An arginine sits on a strand of the DUF1652 domain-containing protein from Pseudomonas, next to a hydrophobic loop and a helix rich in leucines. That surface was the site for an antibody Fv, whose mutants were each made from, and compared with, the best design so far, the incumbent. All structures and outcomes here were computed, and none was tested in the lab.

The target: MKNGLESAGRALSYGLQPYRVDCRRDSPATLVAQIFHPQEPLLLIRINLTNEEANNPFKLNATVTRLRSQLDALAAYVSSVVLADGEERCLRA

The starting antibody: VH: EVQLLESGPELVRLGASVKVSCKASGYDLTILGVYWVKQSHGKSLEWIGYINTLFDNISYNQKFKGKATLTVDKSSSTAFMHLNSLTSEDSAVYYCARDPEFTPLAGDSDYWGQGTSVTVSS VL: DIVMTQAAPSVPVTPGESVSISCRSSKSLVFSGGNNYLYWFLQRPGQSPQLLIYRASNRLSGVPDRFSGSGSGTAFTLRISKVEAEDVGVYYCMQDVEDPYTFGGGTKLDVK

Backbone model:
Amino acid sequence: MKNGLESAGRALSYGLQPYRVDCRRDSPATLVAQIFHPQEPLLLIRINLTNEEANNPFKLNATVTRLRSQLDALAAYVSSVVLADGEERCLRA
Amino acid sequence: EVQLLESGPELVRLGASVKVSCKASGYDLTILGVYWVKQSHGKSLEWIGYINTLFDNISYNQKFKGKATLTVDKSSSTAFMHLNSLTSEDSAVYYCARDPEFTPLAGDSDYWGQGTSVTVSS
Amino acid sequence: DIVMTQAAPSVPVTPGESVSISCRSSKSLVFSGGNNYLYWFLQRPGQSPQLLIYRASNRLSGVPDRFSGSGSGTAFTLRISKVEAEDVGVYYCMQDVEDPYTFGGGTKLDVK
């Protein structure tokens, strides 16, 4: 595998849809992935990956699974805040 | 109503340690992270690091690795910054702040603690 | 580390005048979707910093229309039209494209 960055970036982007992922090399030993909200230019989290985490399919898949769960929790919180705000305005009008 | 309330001023001896607290109310500290900023007298702002327990993510400015340790107590909704081996260069005001990326979600303002003054004396 | 440079450490201004505050970065702040991850803060005397502009040009709700942000890539400008006495303080730019987040040195707006 000549470029683990491209492979890891594709796996993260695919596994984390609909979230948007930009992955870049941070150092010879590490990658950085930035994960964004599906529609808004909102940075949700920045994570660091070692070359081992990025190049080991088992570790990378475990990372994707964990991140999806975490991102879904964040998205649910965001939805609850937006809904509560809209409902409050409506009830007071 | 989002609020970040920091602990009060600290006067500490050279070589000692101090722990600054930042209590979050009005939002879920287990979902949205905080970052910490140092401001020395007459100087700019320096980012110390970031902690978000939802993602098990702690990131430090390399300048503060070994100096600062960031933690969160989920049960009390309080973030902490521990500074060790204090020197006169550590005398500053320390702020906690919520990630500005989430400010549009939390209404019409960003959220910063009021600042904690740490004074290191010999 | 991305170096953020505010060349003017202070700018004197008379109330009612307009002013521009410049910020440059050592590296492009453009990331996902072409957005510029540049923020402007105001720190009034004795207060915590407060966010004015996020992602280069988006005014935070409640910030007066006289504040506007522009620029892209490595060069950014905060414009304040019709400066008021309450605008006194130090203006900082900041990036969060990569760790560590870094601030400019600040530009003091000295309202006469």

Numbering runs sequentially along each chain. At the start, the arginine, target R46, met heavy-chain CDR2 and light-chain CDR3. The heavy chain also covered the helix around target L74, while light-chain CDR1 lay against target F36 and P41.

The first mutant changed heavy-chain L to M at position 54, in CDR2. The leucine rested against target Q70 and L74, with a backbone hydrogen bond to Q70. The mutant underperformed in silico and could not be placed reliably on the target. Flexible methionine may have been a poor substitute for leucine's branched shape.

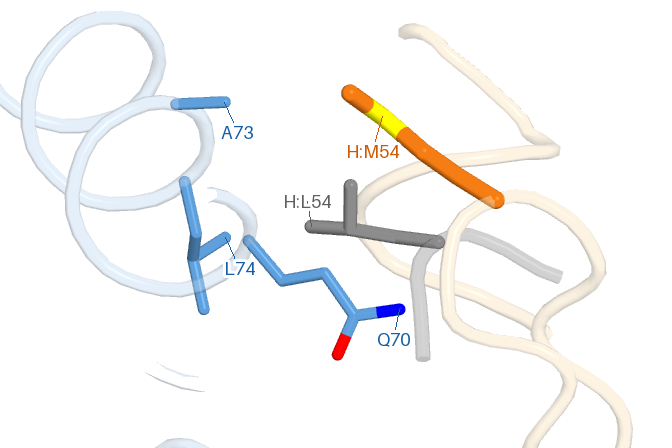
Heavy-chain L to M at position 54, with the old side chain gray, the new one orange and target Q70, A73 and L74 blue. Throughout, dashed lines are the polar contacts of just the one model drawn; the text follows the consensus of the predictions, so the two can differ.

In heavy-chain CDR3, F to L at position 102 replaced a ring that touched target L42, L44 and L74. The predicted effect was neutral. Leucine kept target L44 and L74, and light-chain Y101 gained a hydrogen bond to target R46. A smaller hydrophobic side chain seemed sufficient, but the incumbent stayed.

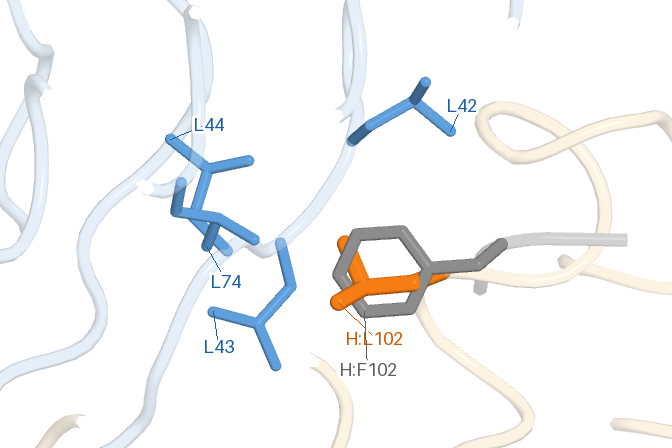
Heavy-chain F to L at position 102, with target L42, L43, L44 and L74.

Next came heavy-chain L to Y at position 54, the leucine beside target Q70 and L74. This mutant was predicted to bind far worse. No dependable pose emerged, so a poor fit of the large ring against the helix was only an inference.

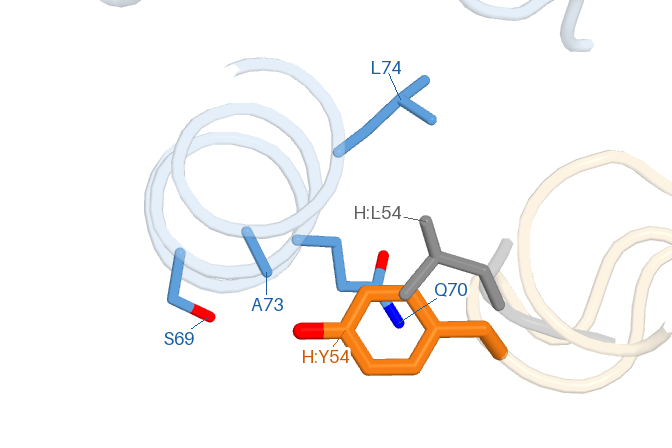
Heavy-chain L to Y at position 54, near target Q70, A73 and L74.

A double mutant combined heavy-chain L to W at position 54 with F to L at position 55. Both old residues touched target Q70 and L74, and the phenylalanine also reached I45 and L71. The predicted effect was strongly negative. The placement became uncertain, and either replacement could have spoiled the fit to the helix.

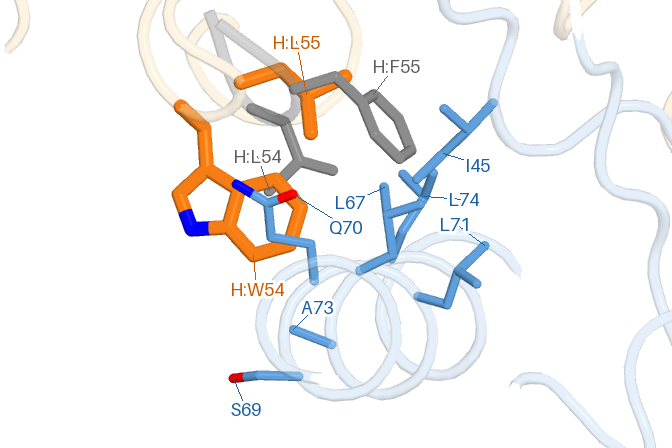
Heavy-chain L to W at position 54 and F to L at position 55, with target I45, Q70, L71 and L74.

Heavy-chain L to Y at position 32 was paired with L to V at position 54. The former leucine lay against target Y77, the latter against Q70 and L74. In silico, the pair underperformed by a wide margin. Both replacements reshaped the surface facing the helix, but there were no trustworthy contacts to explain the loss.

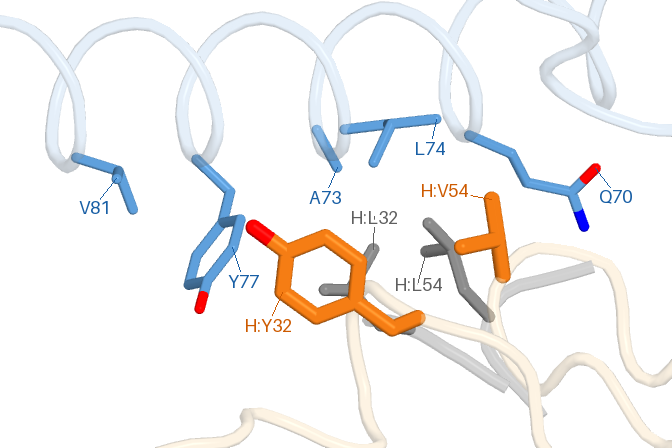
Heavy-chain L to Y at position 32 and L to V at position 54, laid onto the earlier pose beside target Q70, L74 and Y77.

In light-chain CDR1, G to N at position 33 added a side chain where there had been no consistent target contact. The mutant was predicted to bind better and became the incumbent. Asparagine only grazed target F36 and P41. Light-chain K27 no longer sat near target R24, perhaps easing repulsion, but light-chain F31 lost its contact with target D22, and light-chain S32 its hydrogen bond to target R20. The contacts did not clearly explain the gain.

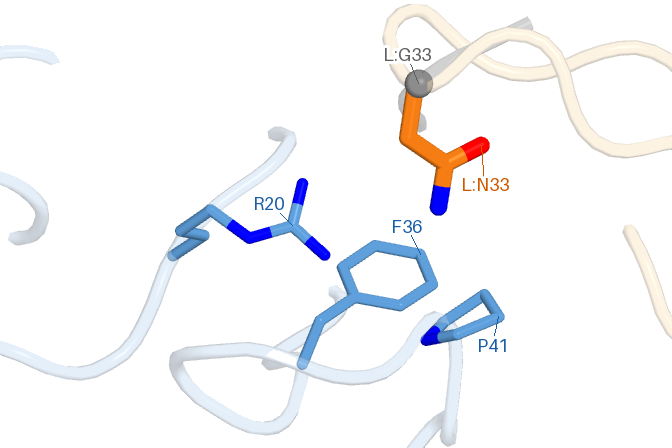
Light-chain G to N at position 33, with target R20, F36 and P41.

Heavy-chain F to S at position 55 exchanged a ring that now sat among target I45, I47, L67, Q70, L71 and L74. The predicted effect was negative. Serine merely brushed target Q70, the antibody shifted, and heavy-chain CDR1 lost contacts with target L74 and Y77. A small polar group probably could not cover this hydrophobic patch between strand and helix.

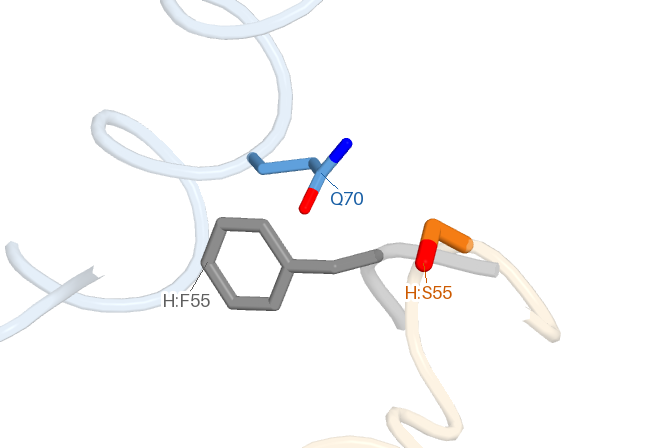
Heavy-chain F to S at position 55 near target Q70, with the old binder laid onto the new pose.

Heavy-chain L to I at position 54 swapped the residue against target Q70 and L74 for its isomer. It underperformed the incumbent in silico. Isoleucine made only glancing contact with the helix, the backbone hydrogen bond to target Q70 disappeared, and heavy-chain N57 lost its bond to target R46. With size unchanged, the position of the branch seemed to matter.

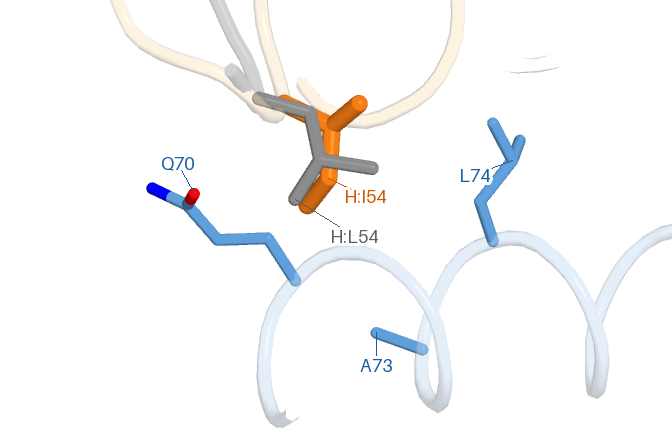
Heavy-chain L to I at position 54, with target Q70, A73 and L74.

Also in heavy-chain CDR2, Y to M at position 50 replaced a ring that just reached target I45. Predicted binding hardly moved, and the tyrosine stayed. Methionine found no lasting contact, while light-chain R55 gained a hydrogen bond to the backbone of target P41. The ring's light touch had apparently contributed little.

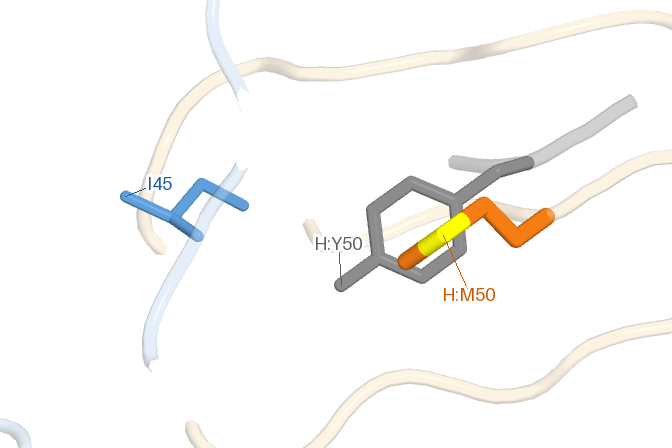
Heavy-chain Y to M at position 50, beside target I45.

The next mutant joined heavy-chain N to Q at position 57 with light-chain D to N at position 96. The old asparagine hydrogen-bonded to the backbone of target R46, and the aspartate used its own backbone to bond to the same arginine. The pair outperformed the incumbent in silico, and both were carried forward. Those bonds survived, and light-chain N96 added a side-chain hydrogen bond to target R46. That may have helped, although neither replacement was tested alone.

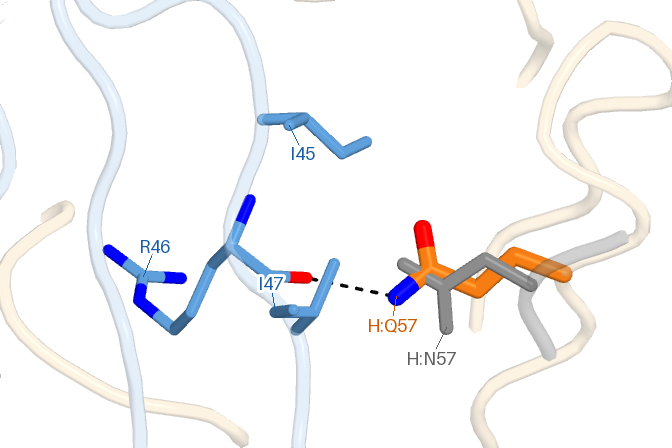
Heavy-chain N to Q at position 57, with target I45, R46 and I47.

Heavy-chain I to E at position 31 came with light-chain D to N at position 99. The isoleucine leaned on target Y77, and the aspartate formed a salt bridge with target R46. This mutant was predicted to bind much worse. Glutamate still touched target Y77, but asparagine only skimmed target D26, and the arginine lost both the bridge and its bond to the backbone of light-chain V97. A looser hold on the arginine, a new charge by the hydrophobic helix, or both could have been responsible.

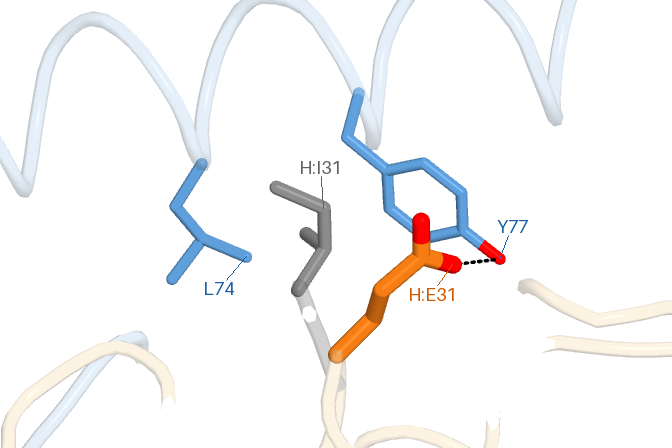
Heavy-chain I to E at position 31, with target L74 and Y77.

In heavy-chain CDR3, A to F at position 106 enlarged a residue in faint contact with target D85. The mutant roughly matched the incumbent in silico and was not kept. The ring settled against target V81, suggesting that extra hydrophobic contact at this edge was worth little.

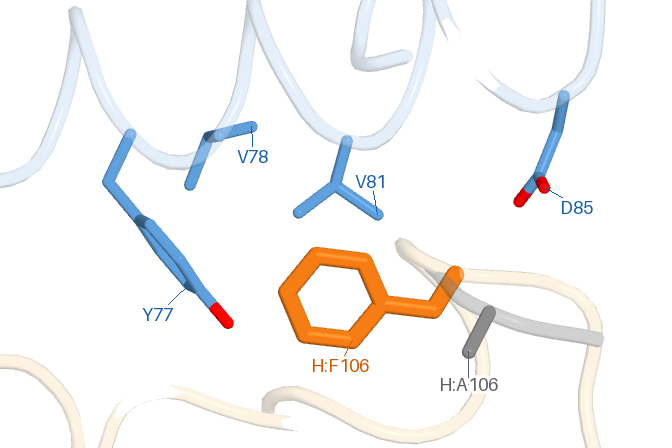
Heavy-chain A to F at position 106, with target Y77, V78, V81 and D85.

Another heavy-chain mutant carried L to F at position 54 and L to V at position 105. The former leucine touched target Q70 and L74, the latter V78. The predicted effect was large and negative. Phenylalanine kept target Q70 but traded L74 for A73, and neighboring heavy-chain F55 lost target L67 and L71. Valine touched target V78 and V82. One possibility was that the new ring displaced its neighbor from the helix.

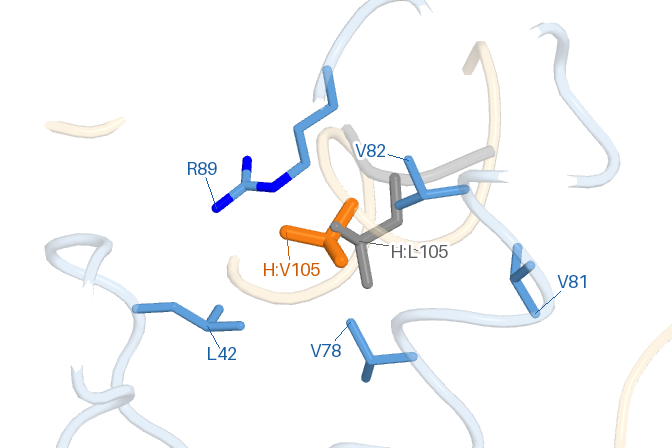
Heavy-chain L to V at position 105, with target L42, V78, V81 and V82.

Heavy-chain Y to K at position 27 was combined with E to G at position 101. The tyrosine had no regular target partner, whereas the glutamate lay along target L42 and L43. The mutant underperformed severely in silico. The antibody moved, lysine reached target V81, and glycine scarcely met target L42. Glycine may have loosened CDR3, or the tyrosine may have been supporting CDR1.

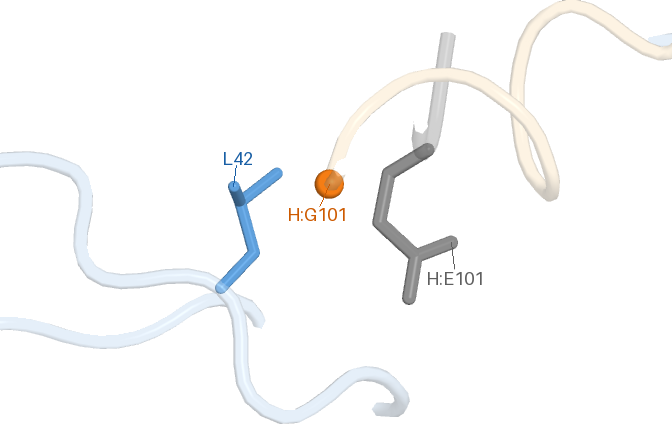
Heavy-chain E to G at position 101 near target L42, with the old binder laid onto the new pose.

Heavy-chain L to V at position 105, the leucine against target V78, was then tried alone. It was predicted to bind about as well as the incumbent, which remained. Valine kept target V78 and also reached L42, so a shorter hydrophobic group seemed adequate. This pointed to the phenylalanine at heavy-chain position 54, alone or in combination, as the problem in the earlier pair.

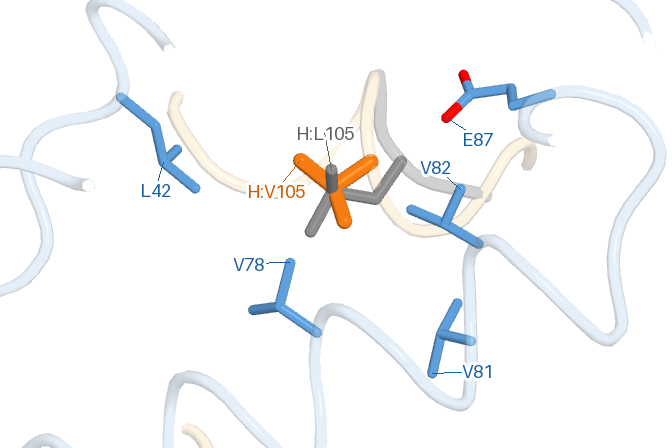
Heavy-chain L to V at position 105, with target L42, V78, V82 and E87.

Light-chain D to W at position 99 replaced the aspartate that formed the salt bridge to target R46. The predicted effect was negligible, and the aspartate was retained. Tryptophan lay against the arginine instead. Aromatic rings can interact favorably with arginine's flat, charged tip, which may have offset the lost bridge.

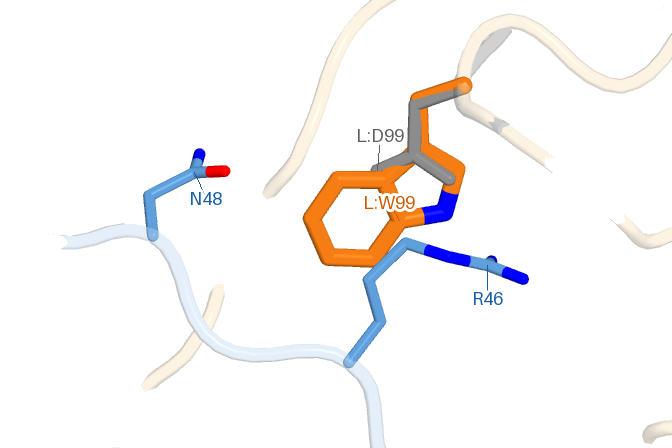
Light-chain D to W at position 99, with target R46 and N48.

Light-chain Y to F at position 37 was paired with R to M at position 55. The tyrosine touched target F36 and hydrogen-bonded to the backbone of target P41, a proline the arginine also contacted. The mutant was predicted to bind far worse. Phenylalanine, lacking the hydroxyl, lost the bond and touched target L43, while methionine made no persistent contact. The grip on the target loop probably suffered, though each replacement's share was unknown.

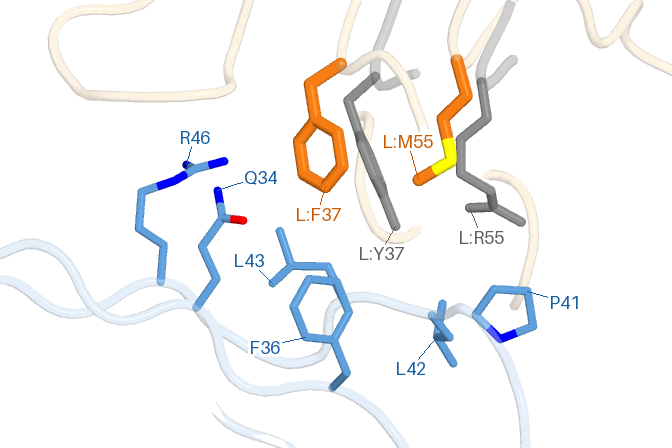
Light-chain Y to F at position 37 and R to M at position 55, with target F36, P41, L42 and L43.

In light-chain CDR3, Y to W at position 101 replaced a ring in marginal contact with target R46. The predicted effect was positive, and the mutant became the incumbent. Tryptophan rested against the arginine, which now formed a salt bridge with heavy-chain D99. Target R24 gained a hydrogen bond to the backbone of light-chain S28 and was no longer close to the like charge of light-chain K27. The broader ring may have helped seat target R46 between the chains.

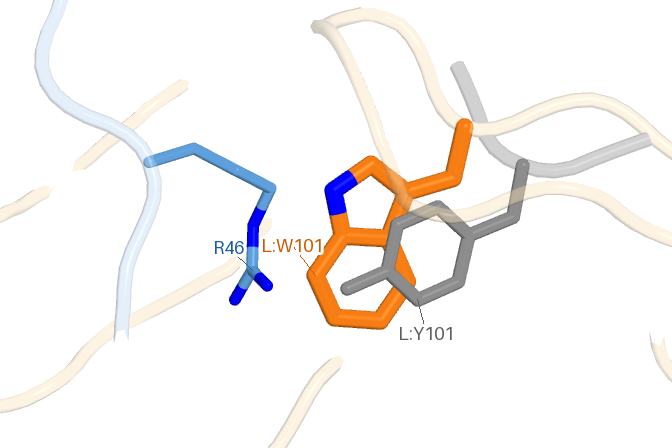
Light-chain Y to W at position 101, beside target R46.

That mutant was the best design overall, predicted to bind far better than the start, with a confidently modelled interface. It carried heavy-chain Q57 and light-chain N33, N96 and W101.

Its sequence: VH: EVQLLESGPELVRLGASVKVSCKASGYDLTILGVYWVKQSHGKSLEWIGYINTLFDQISYNQKFKGKATLTVDKSSSTAFMHLNSLTSEDSAVYYCARDPEFTPLAGDSDYWGQGTSVTVSS VL: DIVMTQAAPSVPVTPGESVSISCRSSKSLVFSNGNNYLYWFLQRPGQSPQLLIYRASNRLSGVPDRFSGSGSGTAFTLRISKVEAEDVGVYYCMQNVEDPWTFGGGTKLDVK

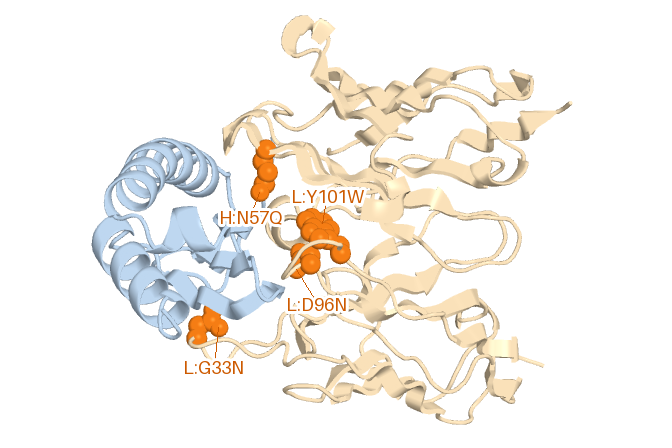
The whole final complex, with the target pale blue, the binder pale orange and side chains that differ from the start as orange spheres.

Against this target, the predictions favored surrounding R46 with an aromatic face, an acid and hydrogen-bond partners, supplied here by light-chain W101 and N96 and heavy-chain D99 and Q57. On the helix they favored closely fitted hydrophobic residues, above all heavy-chain L54 and F55, with heavy-chain I31 and L32 against target Y77. The target loop from P41 to L43 was held by light-chain Y37 and R55 and heavy-chain E101, though these were replaced only in double mutants. Heavy-chain positions 102 and 105 tolerated smaller hydrophobic side chains. The predictions argued against reshaping heavy-chain L54, making heavy-chain F55 small and polar, or stripping away the side chains and hydrogen bonds that held the loop.